Student: The target is a helix-turn-helix transcriptional regulator from Hamadaea.

Target sequence: MAHDDCYGFVSDCRIRAVTELLSHTWDPVVLIALRPGPQRRSTLITAIGDISDKALTESLRRLTDRGLVTRTSESTARNVEYRLTPVGASLVQGPLATIGQWAMDHGDELLEPAAA

Starting binder: SLDDRDLRGALLFAKALQALLEGERPSPRKRETIKEAYARFLMSALGLSREEAERIFEETVREAQA

Structure prediction before any mutation:
């Protein structure tokens, strides 16, 4: 078993978990897309845009493996929804929302190529 | 929907950070904007000081580009 679970006050473990989240382009985006509540895959693809099926599948797997997202199933695989766990929701409510708002406030610089 | 401001901002940041980690050399001003967003995330998520968050950013970039 990988040592991805954090123990108590071990901030190095938590730092690694958080930096790992940011090392994947789509992971923070998928988490924010789940803020309104449980969503099917098709809804996530539409809400996010430009994400491929493969990228979404890989992202959901990583986020589920890390305990930030969980699958909710009511009847069939076609009705599978994903939702934030309590830990995932706390990241979206605070830290990720902060990044989103900051990036939009300074978006012109983030969009410009070098020497634009 | 792409009308969600936080979603759009997160995507914007994520793409810029990924390009930096992959070796793109942004202008100094763009790099500072990426660094600030990253640091704010760490400060909010982990309660770190600005100095600690910025140090982690620089270490992360250095390791990714090494």
């Amino acid at each position: 078993m990988a040592h991805d679970d954090c123990y108590g006050f071990v901030s190095d473990c938590r730092i690694r978990a958080v930096t790992e989240l940011l090392s994947h382009t789509w992971d923070p985006v998928v988490l924010i897309a789940l803020r309104p509540g449980p969503q099917r895959r098709s809804t996530l693809i539409t809400a996010i845009g430009d994400i491929s099926d493969k990228a979404l599948t890989e992202s959901l797997r990583r986020l589920t493996d890390r305990g930030l997202v969980t699958r909710t199933s009511e009847s069939t695989a076609r009705n599978v929804e994903y939702r934030l766990t309590p830990v995932g929701a706390s990241l979206v409510q605070g830290p990720l929302a902060t990044i989103g708002q900051w990036a939009m406030d300074h978006g012109d610089e983030l969009l410009e190529p070098a020497a634009a | 929907s792409l009308d969600d401001r936080d979603l759009r901002g997160a995507l914007l940041f994520a793409k810029a950070l990924q390009a930096l980690l992959e070796g793109e050399r942004p202008s100094p001003r763009k790099r500072e904007t990426i660094k600030e967003a990253y640091a704010r995330f760490l400060m909010s998520a982990l309660g770190l000081s600005r100095e600690e968050a910025e140090r982690i950013f620089e270490e992360t970039v250095r390791e990714a580009q090494a």

Tutor: The structures, and every change in binding, come from computation rather than measurement.

Student: The first round makes L2M and R25D in the binder's loops. L2 has no steady partner, and R25 only grazes target A114. What happens?

Tutor: The pair is predicted to be neutral, so the starting design remains the incumbent, our best so far. M2 brushes target R35 and D25 brushes target A114, probably too lightly to matter.

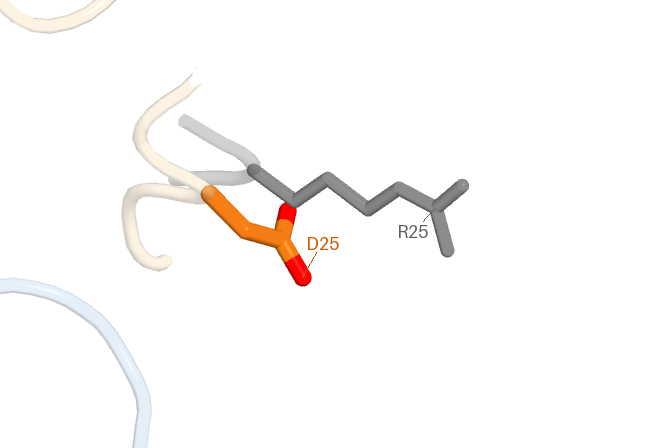
R25D, with no target residue near enough to draw; close-ups show the old side chain in gray, the new in orange and target residues in blue. Here and below, any dashes link polar atoms that lie close in one sampled model; the text counts only contacts that most of the models share.

Student: What about A14S? That alanine, in binder helix 1, rests against target T25.

Tutor: It brings a predicted gain and joins the incumbent. Serine keeps the contact and hydrogen-bonds to the backbone of target T25. Its hydroxyl likely supplies a polar partner with little added bulk.

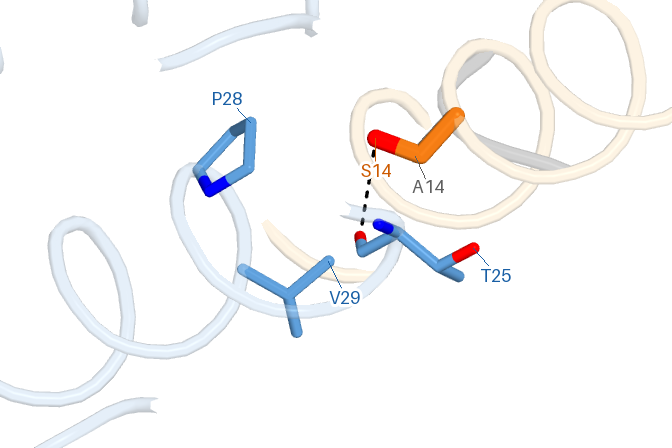
A14S beside target T25, P28 and V29.

Student: And R25K, at the loop arginine that skims target A114?

Tutor: Predicted affinity is unchanged, and R25 stays. K25 forms a hydrogen bond with target A115, but it runs between backbones and needs no particular side chain.

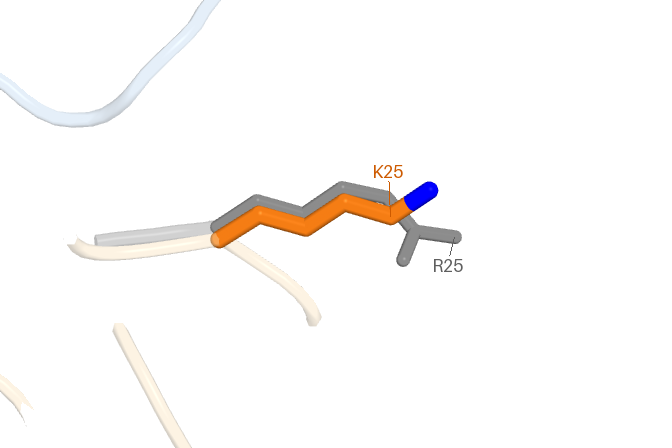
R25K, with no target residue close enough to show.

Student: Next come Q18N and T33V. Binder Q18 hydrogen-bonds to the backbone of target L22 and S23 and touches T25. Binder T33, in helix 2, lies against target H106, E109 and L110, hydrogen-bonding to E109.

Tutor: This design is predicted to bind more tightly, and both mutations carry forward. N18 keeps the bond to target L22 and leans on S23. V33 keeps the same neighbors, loses the bond to target E109 and gains one from its backbone to W102. Swapping a hydroxyl for a methyl may suit target L110, but neither mutation can be credited alone.

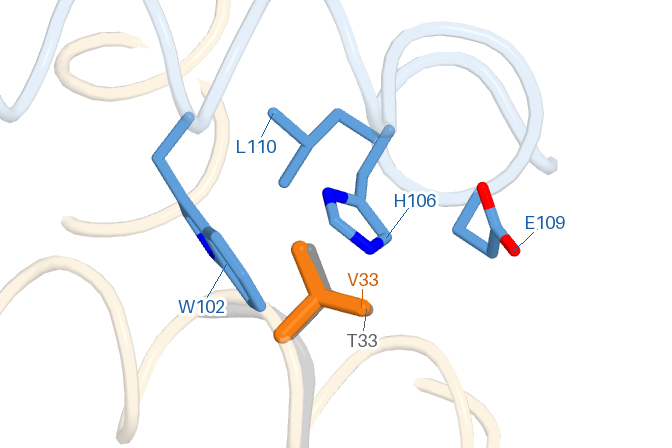
T33V among target W102, H106, E109 and L110.

Student: How does R5P fare? R5, early in binder helix 1, contacts target M104 and forms a salt bridge with D105.

Tutor: There is no predicted change, so R5 stays. Proline only skims target G100 and M104, suggesting the salt bridge is dispensable. The first turn of a helix also tends to tolerate proline.

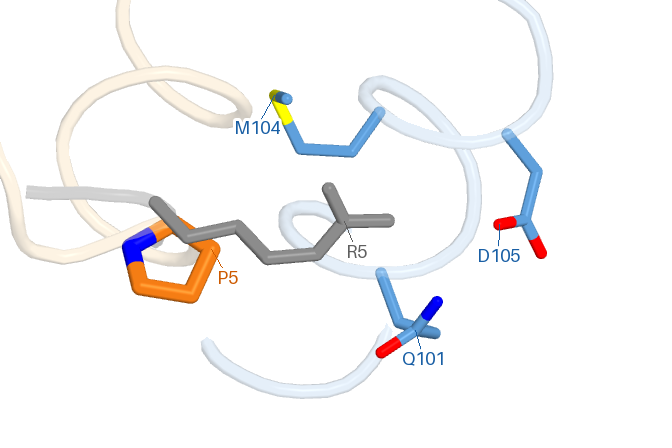
R5P near target Q101, M104 and D105.

Student: Then L11A with K30Q. Binder L11 sits against target W26 and V29. Binder K30, in helix 2, touches target E109 and L110 and hydrogen-bonds to the backbone of L110 and E112.

Tutor: Together they are predicted to be neutral and are set aside. A11 still reaches target V29, while Q30 bonds to the backbone of target E109 and E112. Glutamine may stand in for lysine as a flexible hydrogen-bond donor.

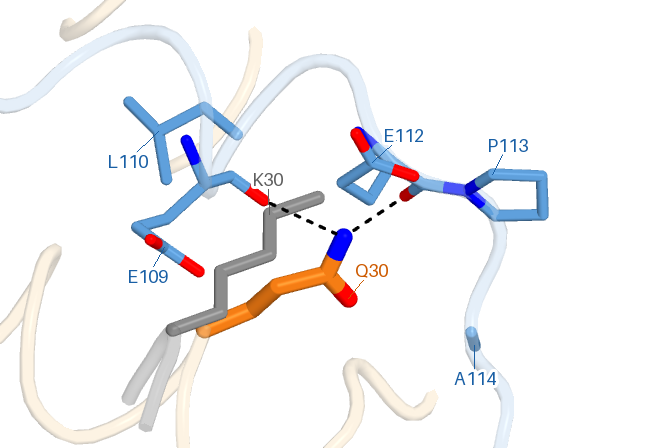
K30Q beside target E109, L110 and E112.

Student: Y38F changes a helix 2 tyrosine that lies against target L22. What follows?

Tutor: Predicted affinity holds steady, and Y38 remains. Phenylalanine meets the same leucine, so the hydroxyl seems unnecessary.

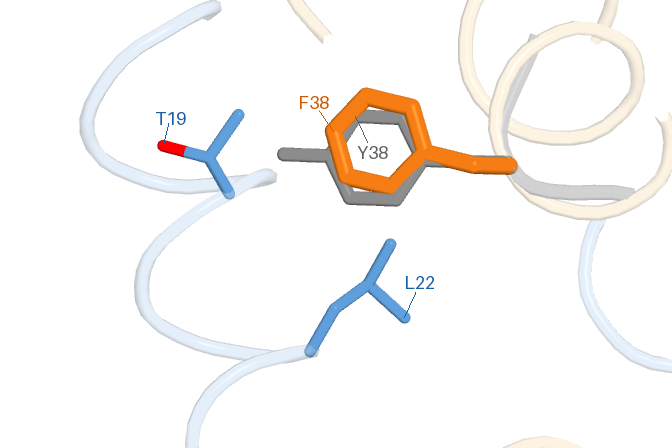
Y38F near target T19 and L22.

Student: What of S14H with R25W? Binder S14 hydrogen-bonds to the backbone of target T25, and binder R25 now has a backbone bond with target A115.

Tutor: That is a large predicted loss, and neither is kept. H14 touches target T25 and V29 without the hydrogen bond, W25 merely brushes target A115, and binder N18 and L21 lose contact with target S23. Since position 25 has tolerated other changes, I suspect histidine crowds the serine's site, though the pairing leaves that uncertain.

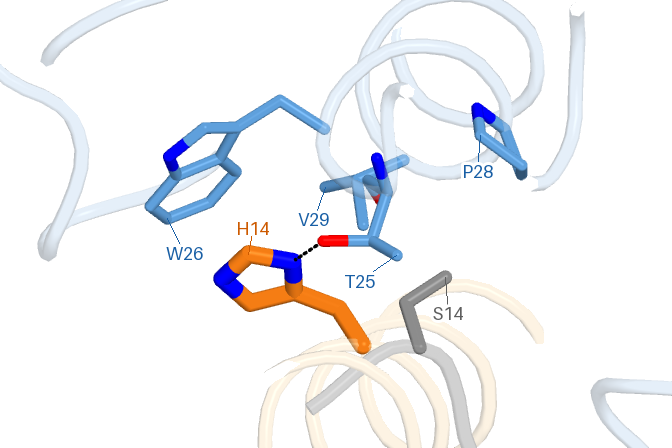
S14H with target T25, W26, P28 and V29.

Student: Now F41W. F41, in binder helix 2, nestles among target V18, L22, P95, L96 and I99.

Tutor: Predicted affinity decreases, so F41 stays. Tryptophan keeps those neighbors, adds target L21 and L91, and hydrogen-bonds to the backbone of target V18. More contacts need not mean a better fit: the larger ring may strain a hydrophobic pocket that phenylalanine already fills.

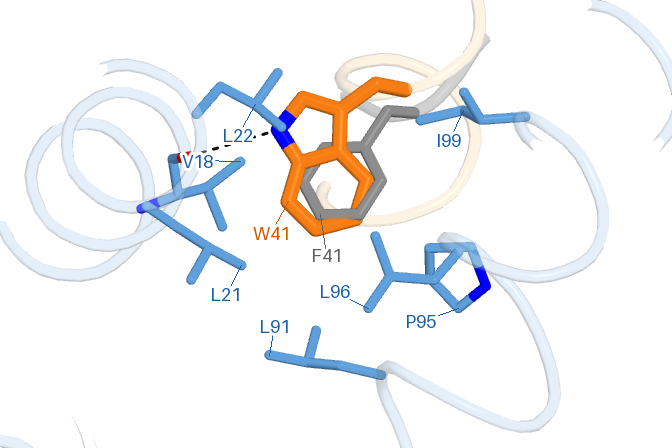
F41W among target V18, L21, L22, L91, P95, L96 and I99.

Student: And K30W, replacing the lysine that bonds to the backbone of target L110 and E112?

Tutor: It is predicted to be deleterious and is dropped. W30 lies against target W102 and L110 but makes neither hydrogen bond. Glutamine kept backbone bonds here in a neutral round, so this site probably favors a slender donor over a bulky ring.

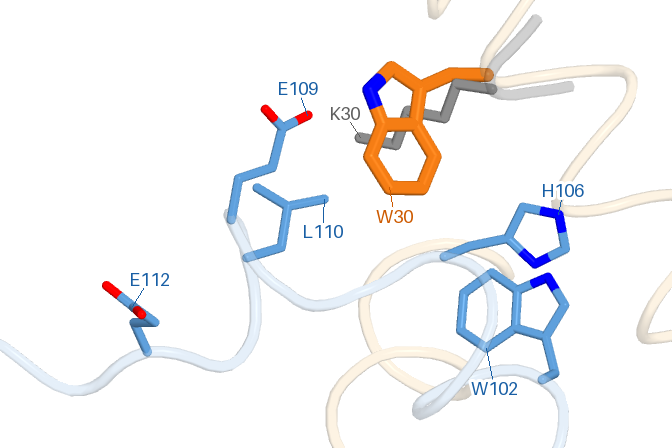
K30W near target W102, H106, E109, L110 and E112.

Student: What does R25I do? The arginine's link to target A115 is through its backbone.

Tutor: Predicted binding stays level, and R25 is retained. Isoleucine preserves that link, again suggesting the side chain matters little.

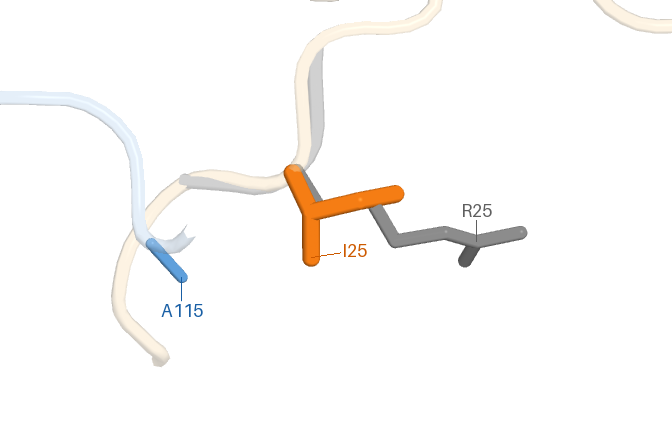
R25I beside target A115.

Student: L11H alters the helix 1 leucine against target W26 and V29. How does it compare?

Tutor: It is predicted to be neutral, leaving L11 in place. Histidine touches both residues. With alanine also tolerated in a pair, this position appears undemanding.

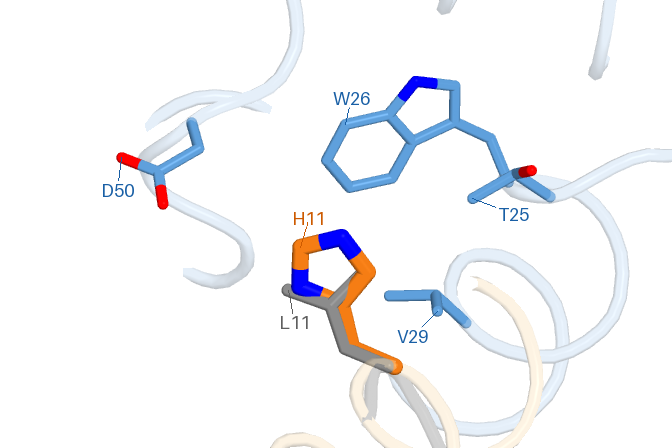
L11H with target T25, W26, V29 and D50.

Student: And its neighbor, with L12K? Binder L12 contacts target L111.

Tutor: Predicted affinity is about the same, so L12 stays. Lysine still meets target L111, perhaps using its hydrocarbon stem while the charge points toward water.

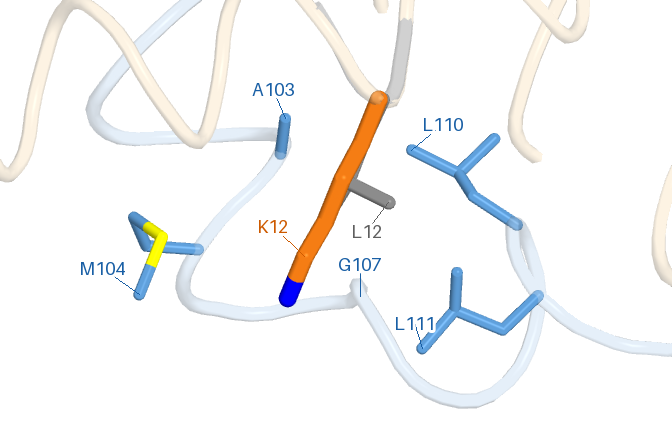
L12K near target M104, G107, L110 and L111.

Student: Next is D6V. D6, in binder helix 1, forms a salt bridge with target R35.

Tutor: Neither a gain nor a loss is predicted, and D6 remains. Valine gives up the bridge and settles against target I32 and A97. Hydrophobic contact may offset the lost charge pair, or neither may contribute much.

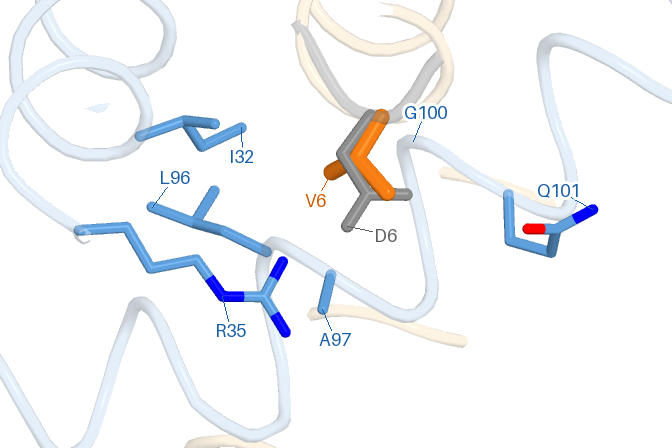
D6V near target I32, R35 and A97.

Student: What about L12V with A45W? Binder L12 touches target L111, and A45, in binder helix 2, touches target P95.

Tutor: The design is predicted to bind more weakly, so both are discarded. V12 contacts target L110 and L111, while W45 spreads across target V18, V87, S90, L91 and P95. Tryptophan may be too large beside the pocket holding binder F41, but valine could share the blame.

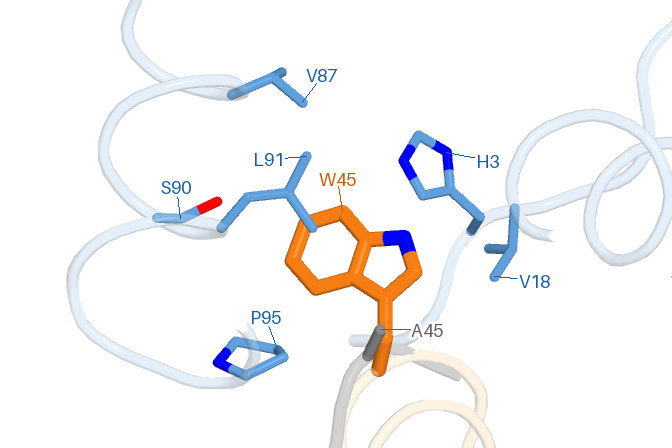
A45W among target V18, V87, S90, L91 and P95.

Student: Then L46V. This helix 2 leucine rests on target R14, I15 and V18.

Tutor: The mutation is predicted to be neutral and is not adopted. The shorter valine retains only target I15, so the other contacts may add little.

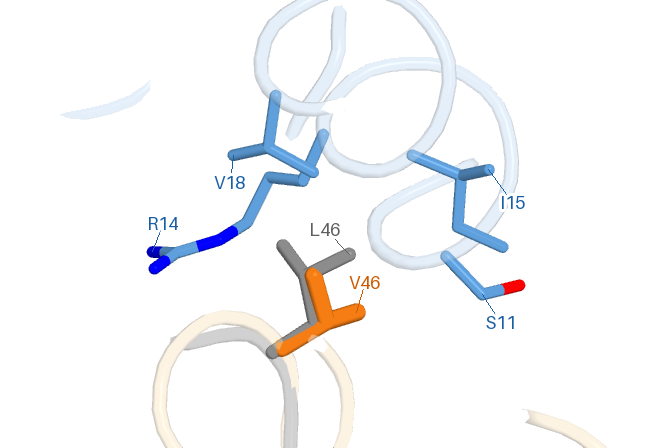
L46V near target S11, R14, I15 and V18.

Student: How about G9A with N18D, both in helix 1? Binder G9 lightly touches target G100, A103 and M104. Binder N18 bonds to the backbone of target L22 and contacts S23.

Tutor: Predicted affinity decreases sharply, and the incumbent stands. A9 presses against target G100, while D18 loses both interactions and only grazes target T25. Aspartate cannot donate to a backbone carbonyl as an amide can, and alanine's methyl may push the facing helices apart. Either or both could be responsible.

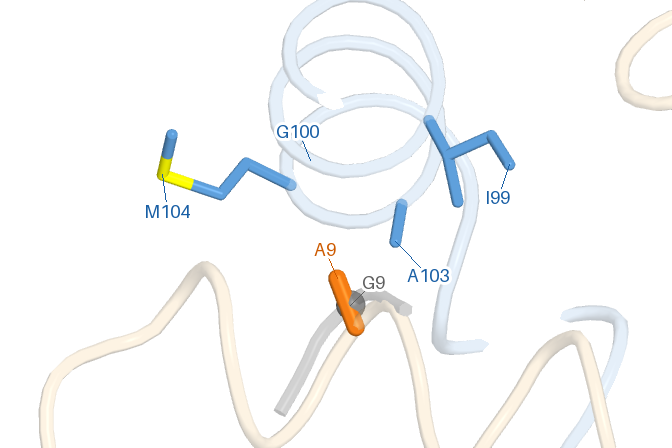
G9A facing target I99, G100, A103 and M104.

Student: And A10V? That helix 1 alanine only just reaches target V29, I32 and G100.

Tutor: It is predicted to be beneficial and enters the incumbent. Valine fits against target P28, V29, I32 and L96. Its extra methyl groups probably fill a hydrophobic hollow that alanine leaves partly empty.

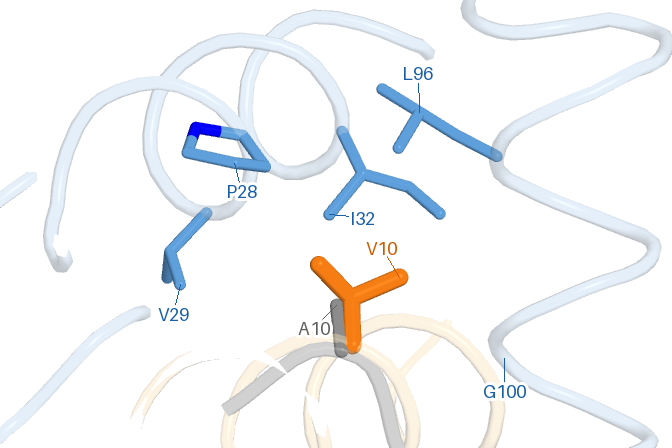
A10V among target P28, V29, I32, L96 and G100.

Student: What about D6E with N18Q? Binder D6 pairs with target R35, and binder N18 bonds to the backbone of target L22 and touches S23.

Tutor: Predicted affinity barely moves, and neither is adopted. E6 keeps the salt bridge and reaches target A97. Q18 keeps the backbone bond and touches target S23 and T25. Either amide seems to serve, hinting that T33V drove the earlier paired gain, though it is never tested alone.

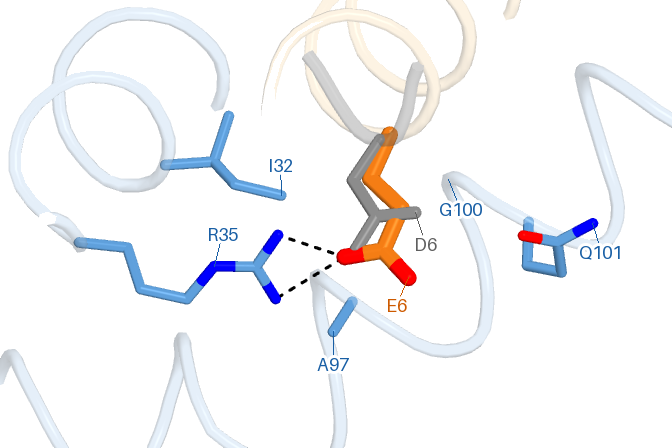
D6E near target I32, R35 and A97.

Student: Which design comes out best overall?

Tutor: The incumbent carrying A10V, A14S, Q18N and T33V. It has a confidently modelled interface and is predicted to bind far more tightly than the start.

Final binder: SLDDRDLRGVLLFSKALNALLEGERPSPRKREVIKEAYARFLMSALGLSREEAERIFEETVREAQA

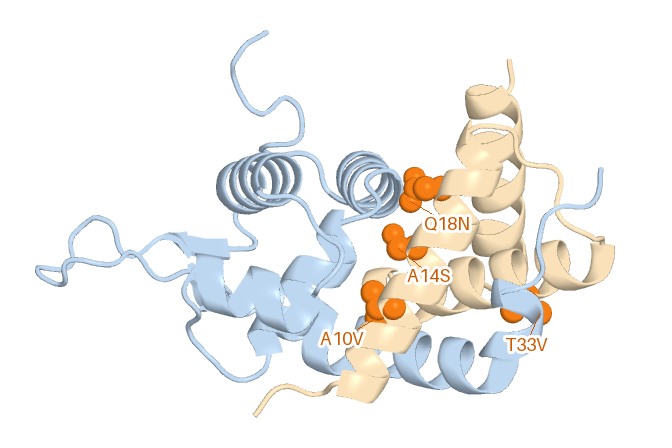
The final complex, with the target pale blue, the binder pale orange and side chains that differ from the start as orange spheres.

Student: So what does this target want from a binder?

Tutor: The predictions favor hydrophobic side chains sized to their sites. These are valine at binder position 10, against target P28, V29, I32 and L96; phenylalanine at 41, in the pocket around target V18, L22 and I99; and probably valine at 33, beside target L110.

They also favor hydrogen bonds to the target's backbone: from a small serine at binder 14 to target T25, an amide at 18 to target L22, and lysine or perhaps glutamine at 30 near target E112. Binder positions 5, 6, 11, 12, 25, 38 and 46 each accept at least one substitution with no predicted cost.

The predictions argue against tryptophan at binder 30 or 41. Less certainly, since these come in pairs, they disfavor histidine at 14, aspartate at 18, tryptophan at 45 and enlarging the glycine at 9. Added bulk seems to help only where there is room for it.